Q: The target is a helix-turn-helix transcriptional regulator from Clostridium: VRRGGDYLSSVIKAARNLRGYTQEDLAKCIGISTRTYGRKESNPDSFTVSEIKKIAEILNVEKEIFFKNKLTVKVI

The starting binder is an antibody Fv: VH: QITLKESGPTLVKPTQTLTLTCTFSGFSMSDDGTRVSWIRQPPGKALEWLASINDDDLKAYNPSLKSRLTVTKDTSKNQVVLTMTNMDPVDTATYYCARRDGRNFAYWGQGTLVTVSS VL: DIQMTQSPSSLSTSVGDRVTITCRASQDIIEFLAWYQQKPGKAPKLLIYDASSLQSGVASRFSGSGSGTDFTFTISSLQPEDVATYFCQQEMYLPMTFGQGTKLEIK

The two are predicted to dock like this:
Amino acid sequence: VRRGGDYLSSVIKAARNLRGYTQEDLAKCIGISTRTYGRKESNPDSFTVSEIKKIAEILNVEKEIFFKNKLTVKVI
Amino acid sequence: QITLKESGPTLVKPTQTLTLTCTFSGFSMSDDGTRVSWIRQPPGKALEWLASINDDDLKAYNPSLKSRLTVTKDTSKNQVVLTMTNMDPVDTATYYCARRDGRNFAYWGQGTLVTVSS
Amino acid sequence: DIQMTQSPSSLSTSVGDRVTITCRASQDIIEFLAWYQQKPGKAPKLLIYDASSLQSGVASRFSGSGSGTDFTFTISSLQPEDVATYFCQQEMYLPMTFGQGTKLEIK
Repeated sequence: VRRGGDYLSSVIKAARNLRGYTQEDLAKCIGISTRTYGRKESNPDSFTVSEIKKIAEILNVEKEIFFKNKLTVKVI
Repeated sequence: QITLKESGPTLVKPTQTLTLTCTFSGFSMSDDGTRVSWIRQPPGKALEWLASINDDDLKAYNPSLKSRLTVTKDTSKNQVVLTMTNMDPVDTATYYCARRDGRNFAYWGQGTLVTVSS
Repeated sequence: DIQMTQSPSSLSTSVGDRVTITCRASQDIIEFLAWYQQKPGKAPKLLIYDASSLQSGVASRFSGSGSGTDFTFTISSLQPEDVATYFCQQEMYLPMTFGQGTKLEIK
């Protein structure tokens, strides 16, 4: 079983690539720089709640995948 | 040169399962970042995206049809296959496969008309 | 789902005229919008991507503008070969959705 951060990074990257989005595209969608997006994609715990909700909506993934502590976690 | 072509039955009865094959050349499903999609167009109506599959075998489906759709690939044959269950006359449409260039559908097959009637 | 509403639904005009078609998205899609041309019995052809970028090999008389929810497609001087139906498409959210189309004819 992969660690939570590694798993989430893999899920985000895979979903982004299926849509044909670059990191720059996703950065534009959530209103941050490409450099900042790249850093956060590699360490997803650093995304804000607002950023996670937007990413989940755009990439069509369950937002519960992004939360570790206080929410029920579902893996698709 | 990139080309795609749809093949399969042109007439299907209600409740039957439709299987369509997209055969393409000029690229491979093993090429990094490759994405192939299925899109349909009922006569005189708007295009409707159905499903996509990429080089890593990740898949996305139109939520309104997800329970009825399956997309798969056969990289060695340069093929992507769409299966759609429980066909109904409202599913009569021209079915296209298309390859994305980035986010946009830059390469399309000629389409195949599938008529669903008894 | 994101609704894409085009205006007008049909248009009849003369060779050489400027043609303007609009597309409205039900939600903010930034610039994630494409325009396609479709002739009867043919697959769509991509003309404009990212709202305003001209696809390679497409004539310069075609252009697009807009961001957010309101987008415009323009043919600067209509040619006989431009008779077709034109569609917008959003790429920001799944399901990807298309406008109903604008049928363009020559008087």

Where do they meet?

A: The site centres on the target's L18, R19, G20 and Y21, where a helix runs into a loop. The heavy chain covers L18 and reaches D25. The light chain's CDR-L1 meets the target's Y21, D25, K28 and C29, while CDR-L3 hydrogen-bonds to R19 and Y21 and lies along K54, E57, I58 and N60. Numbering is sequential along each chain, with no antibody scheme.

All structures and outcomes here are computed predictions, not measurements. Each variant is built on and compared with the incumbent, the best design so far.

Q: What does light-chain E91R do?

A: It is expected to be a far weaker binder. The glutamate makes backbone hydrogen bonds with the target's R19 and Y21, whereas the variant cannot be placed reliably. A longer, positive side chain may fit poorly near R19.

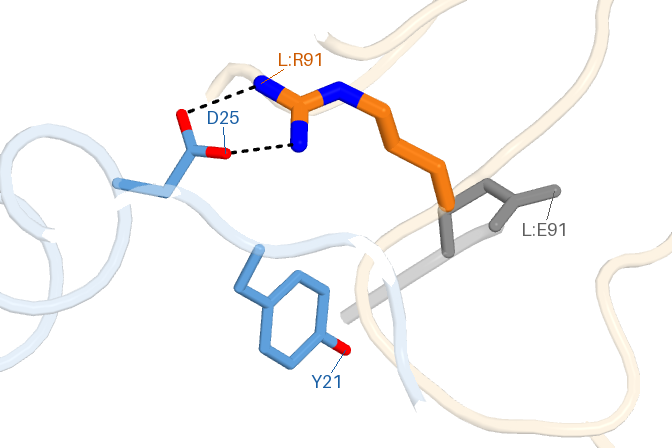
Light-chain E91R is shown with target Y21 and D25, the old side chain in gray, the new in orange and target residues in blue. The close-ups each come from a single predicted structure, whose polar contacts are dashed; only those that persist from model to model count as bonds in the text.

Q: And heavy-chain S52Y?

A: Much weaker binding is predicted. The serine only grazes the target's L18, and with tyrosine no dependable arrangement emerges. There may be no room for a ring here.

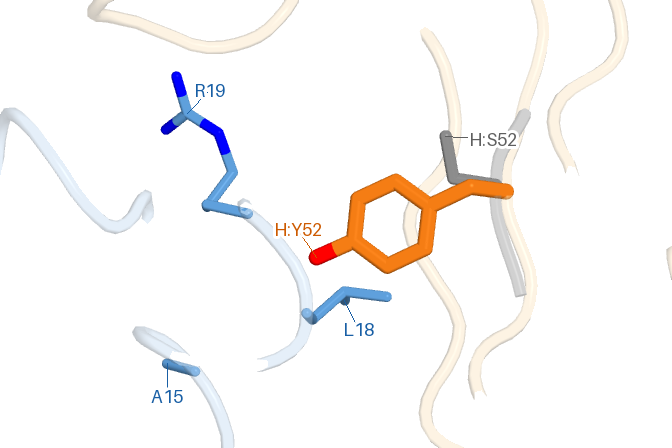
Heavy-chain S52Y, laid onto the earlier design's pose, appears with target A15, L18 and R19.

Q: How does heavy-chain R35I fare?

A: This variant is expected to be a far stronger binder and becomes the incumbent. The arginine hydrogen-bonds to the backbone of target N17 and rests against L18 and G20; isoleucine merely brushes that stretch. Meanwhile, heavy-chain R103 gains packing against target D25, and heavy-chain R100 loses its packing against target R19. The contacts alone don't explain the gain, though a compact, nonpolar residue may suit L18's surroundings better than a long, charged one.

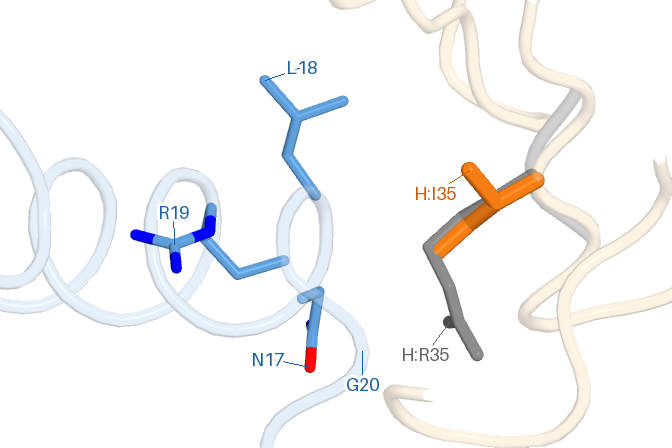
Heavy-chain R35I is shown with target N17, L18, R19 and G20.

Q: What about light-chain E91N?

A: Predicted binding is about the same, so the incumbent stays. Asparagine keeps the backbone hydrogen bond with target Y21 and loses the one with R19. The glutamate's charge appears dispensable.

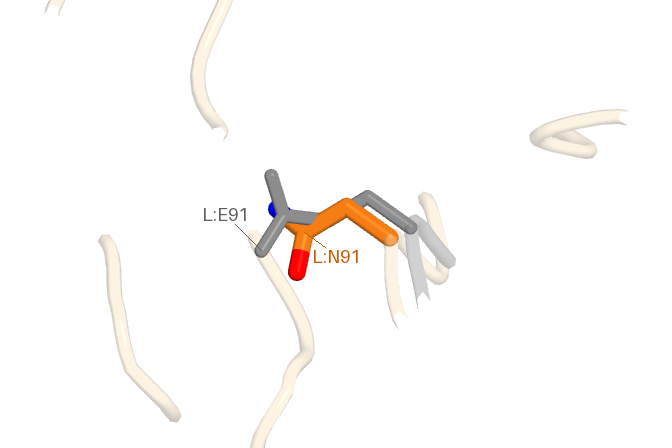
Light-chain E91N is shown, with no target residue close enough to draw.

Q: Suppose heavy-chain G102S/N104P is combined with light-chain Y93W?

A: The expected result is a much weaker binder. In the incumbent, heavy-chain G102 skims target R19 and G20, heavy-chain N104 has no consistent contact, and light-chain Y93 hydrogen-bonds to target K54 while lying against E57 and I58. The variant has no trustworthy placement, and no single mutation can be blamed.

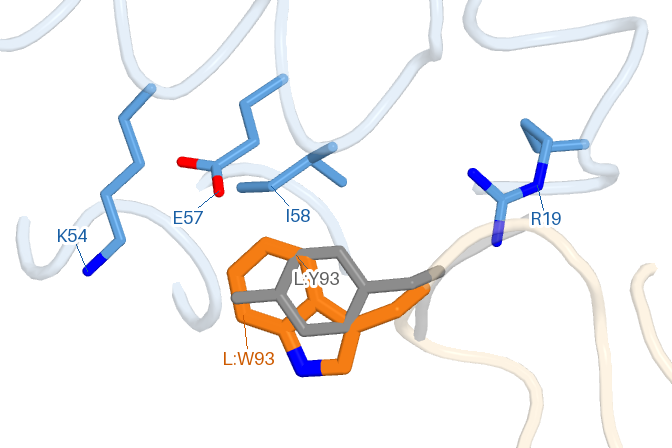
Light-chain Y93W is shown with target R19, K54, E57 and I58.

Q: What happens with heavy-chain T34V?

A: Binding is expected to be essentially unchanged, and the mutation is not kept. Neither threonine nor the similarly shaped valine makes lasting contact with the target.

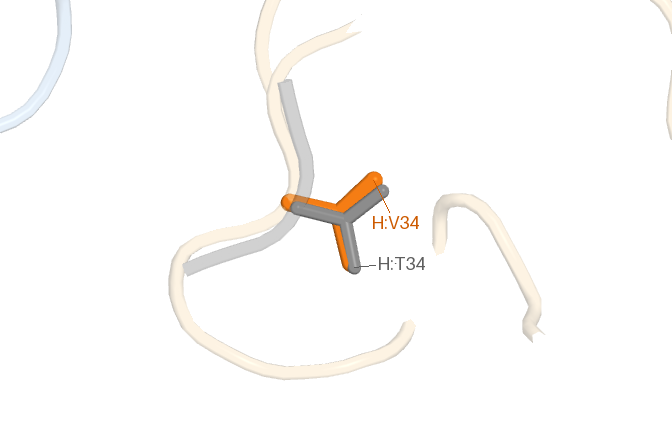
Heavy-chain T34V appears with no target residue near enough to include.

Q: And light-chain Y93N?

A: That is expected to make a far weaker binder. Tyrosine's hydrogen bond to target K54 disappears, and its packing against E57 and I58 dwindles to glancing contact. Asparagine can form hydrogen bonds, but probably lacks the reach and broad surface needed along this helix.

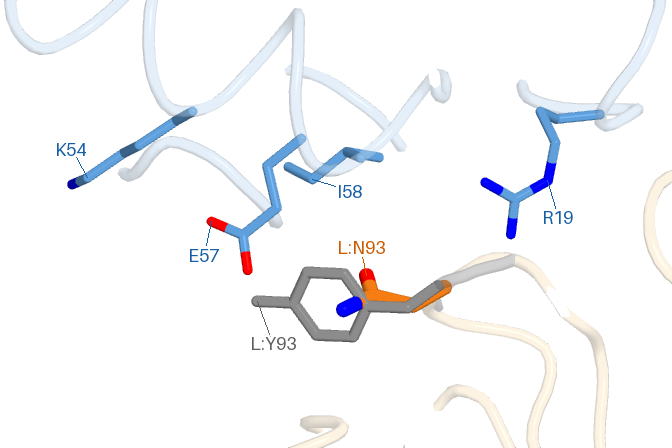
Light-chain Y93N is shown with target R19, K54, E57 and I58.

Q: What of heavy-chain N54V/R100Q with light-chain M92L?

A: Together they give a much weaker predicted binder. Heavy-chain V54 still sits against target L18, but heavy-chain Q100 lacks the arginine's hydrogen bond to the backbone of target R19. Light-chain L92 retains the backbone hydrogen bonds and contact with target I58, while losing C29. Either loss could matter, but this variant cannot separate the mutations.

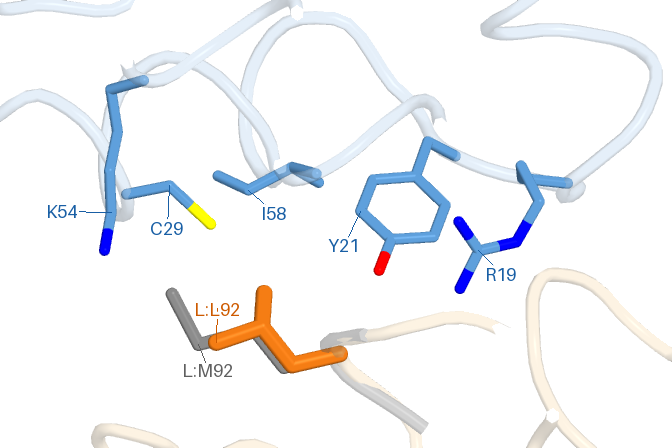
Light-chain M92L appears among target R19, Y21, C29, K54 and I58.

Q: How about heavy-chain A60F?

A: A far weaker binder is expected. Alanine already nestles against the target's L18, and the phenylalanine variant finds no reliable position. As with heavy-chain S52Y, a ring near L18 probably crowds the interface.

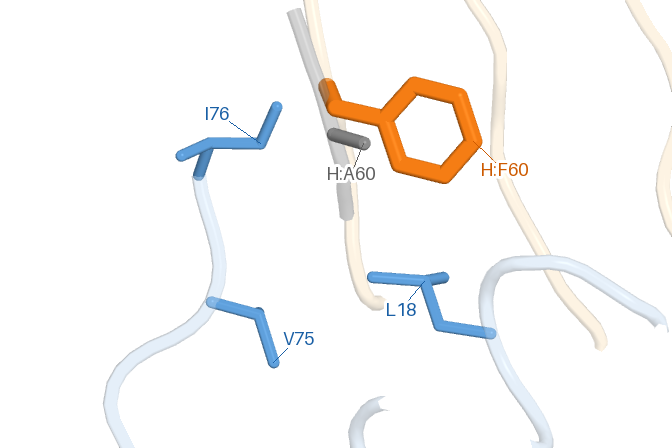
Heavy-chain A60F is shown with target L18, V75 and I76.

Q: What does heavy-chain R103K do?

A: It is expected to be a stronger binder and takes over as the incumbent, alongside heavy-chain R35I. Both arginine and lysine lie against target Y21 and D25 and form a salt bridge with D25. A positive charge suits that acidic neighbour, but the contacts don't reveal why lysine is preferred.

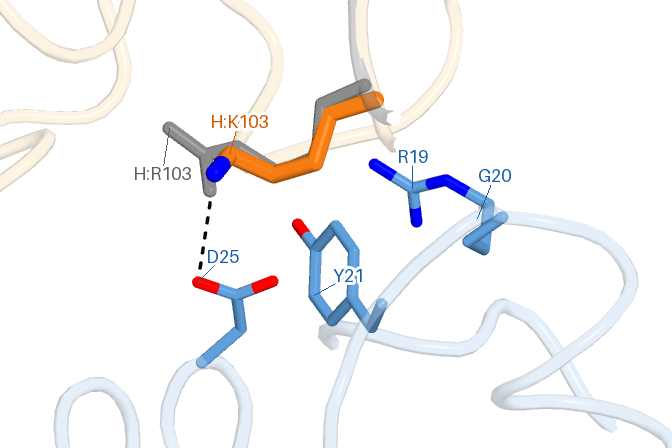
Heavy-chain R103K is shown with target R19, G20, Y21 and D25.

Q: And heavy-chain G102T with light-chain E31D/F32M?

A: This combination is expected to be a weaker binder. Heavy-chain T102 skims target R19 and G20 as glycine does. Light-chain D31 keeps the salt bridge to target K28 and adds packing there, while light-chain M32 still meets target Y21, D25 and C29. Heavy-chain K103 even gains a backbone-to-backbone hydrogen bond with target G20, so the contacts leave the decline unexplained.

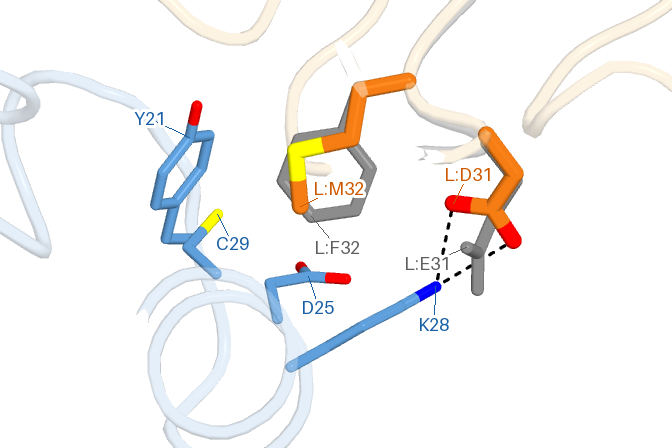
Light-chain E31D/F32M appears with target Y21, D25, K28 and C29.

Q: What about light-chain E31D alone?

A: No real change in binding is predicted, and the incumbent stands. The shorter acid preserves the salt bridge with target K28, and both it and light-chain F32 gain packing against that lysine. The previous decline therefore probably involves heavy-chain G102T or light-chain F32M.

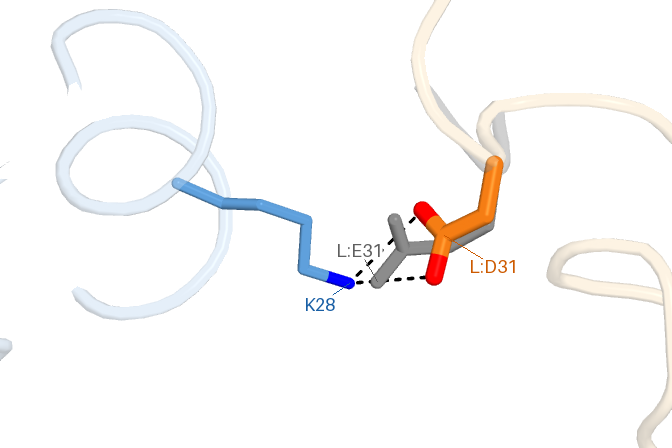
Light-chain E31D is shown beside target K28.

Q: How does light-chain E91W compare?

A: It is expected to be a much weaker binder. In this incumbent, the glutamate forms a salt bridge with target R19. Tryptophan gives that up, keeps the backbone hydrogen bonds and settles against target Y21, while heavy-chain K103 loses its own packing there. Since asparagine is tolerated and arginine is not, bulk seems a likelier cause than the missing negative charge.

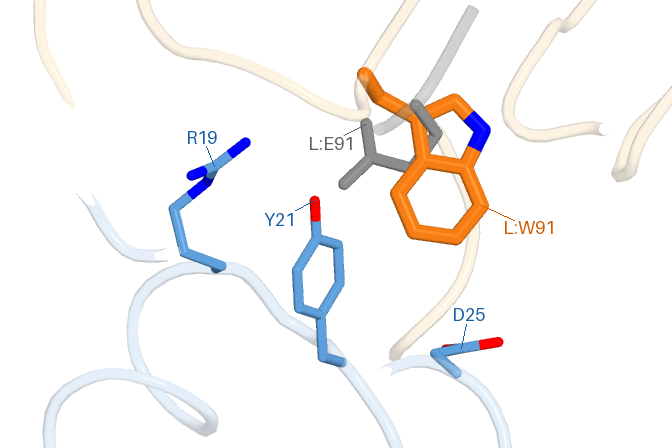
Light-chain E91W is shown with target R19, Y21 and D25.

Q: What comes of heavy-chain R100Q with light-chain E91N/M96Y?

A: A stronger binder is expected, and all three mutations enter the incumbent. Heavy-chain Q100 here keeps the hydrogen bond to the backbone of target R19 while removing a positive charge near it. Light-chain N91 loses the salt bridge but retains both backbone hydrogen bonds. Light-chain Y96 hydrogen-bonds to target R19 and rests against it, where methionine has no consistent contact. Neutral, polar partners may suit R19 better than mixed charges, though the credit belongs to the set.

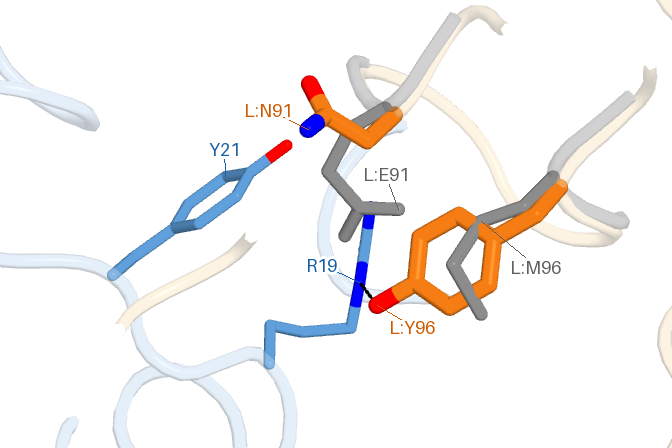
Light-chain E91N/M96Y appears with target R19 and Y21.

Q: And heavy-chain L58I/K59E with light-chain L94N?

A: Predicted binding is far weaker. Heavy-chain I58 holds target L18 but loses A14, and heavy-chain E59 loses the lysine's faint contact with target I76. Light-chain N94 keeps target N60 but no longer lies against R19. Heavy-chain A60 gains packing with target L18. Thinner nonpolar cover over A14 and R19 may be responsible, though the charge reversal could also contribute.

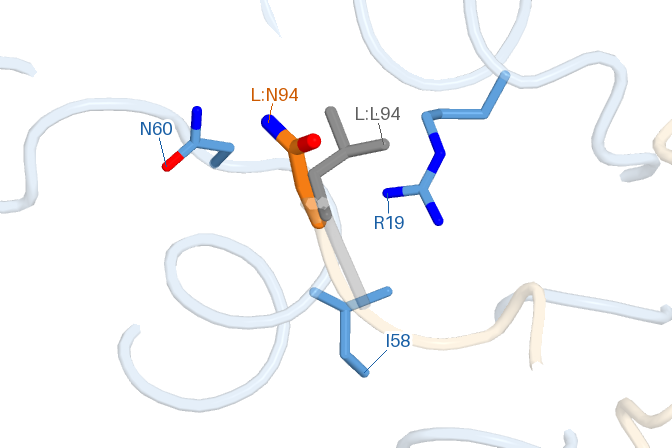
Light-chain L94N is shown with target R19, I58 and N60.

Q: What about heavy-chain G102T with light-chain M92V/L94Y?

A: It is expected to bind about as well as the incumbent, which stays. Heavy-chain T102 still only skims the target. Light-chain V92 loses packing against target C29 and I58 and the backbone hydrogen bond with Y21, while light-chain Y94 adds target L59 to R19 and N60. Light-chain N91 gains a hydrogen bond to target R19, and light-chain Y93 loses its bond to target K54. Gains and losses may cancel.

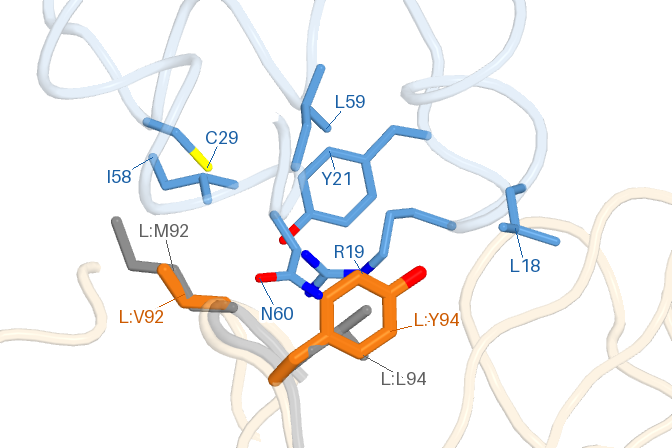
Light-chain M92V/L94Y appears with target residues including R19, Y21, C29, I58, L59 and N60.

Q: Which design is best overall?

A: The one carrying heavy-chain R35I/R100Q/R103K and light-chain E91N/M96Y. Its interface is confidently modelled, and it is expected to be a far stronger binder than the start: VH: QITLKESGPTLVKPTQTLTLTCTFSGFSMSDDGTIVSWIRQPPGKALEWLASINDDDLKAYNPSLKSRLTVTKDTSKNQVVLTMTNMDPVDTATYYCARQDGKNFAYWGQGTLVTVSS VL: DIQMTQSPSSLSTSVGDRVTITCRASQDIIEFLAWYQQKPGKAPKLLIYDASSLQSGVASRFSGSGSGTDFTFTISSLQPEDVATYFCQQNMYLPYTFGQGTKLEIK

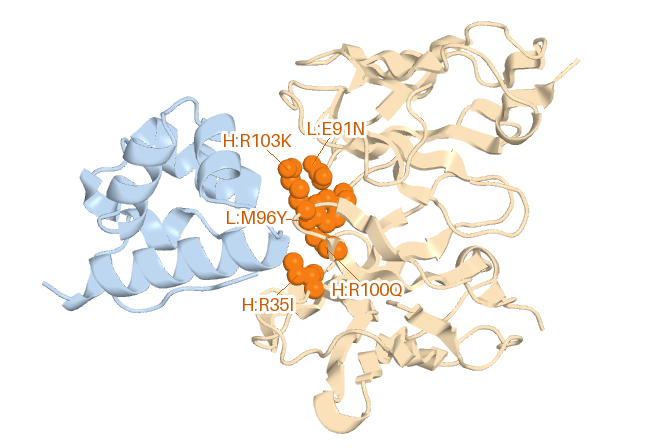
The whole final complex shows the target in pale blue, the binder in pale orange and side chains that differ from the start as orange spheres.

Q: So what does this target want from a binder?

A: Around target L18, the predictions favor modestly sized, uncharged side chains: heavy-chain I35, N54 and L58. At target R19, they favor neutral hydrogen-bonding partners, heavy-chain Q100 with light-chain N91 and Y96 as a set, plus packing from light-chain L94. Opposite target D25, heavy-chain K103 supplies a positive charge and fares better than arginine.

Light-chain F32 and M92 cover the target patch of Y21, C29 and I58, although neither is varied alone. Light-chain Y93 lies along target E57 and I58, and its ring may matter more than its bond to K54, which one variant loses at no net cost.

The predictions argue against aromatic rings at heavy-chain 52 and 60, arginine at heavy-chain 35, arginine or tryptophan at light-chain 91, and shrinking light-chain Y93 to asparagine.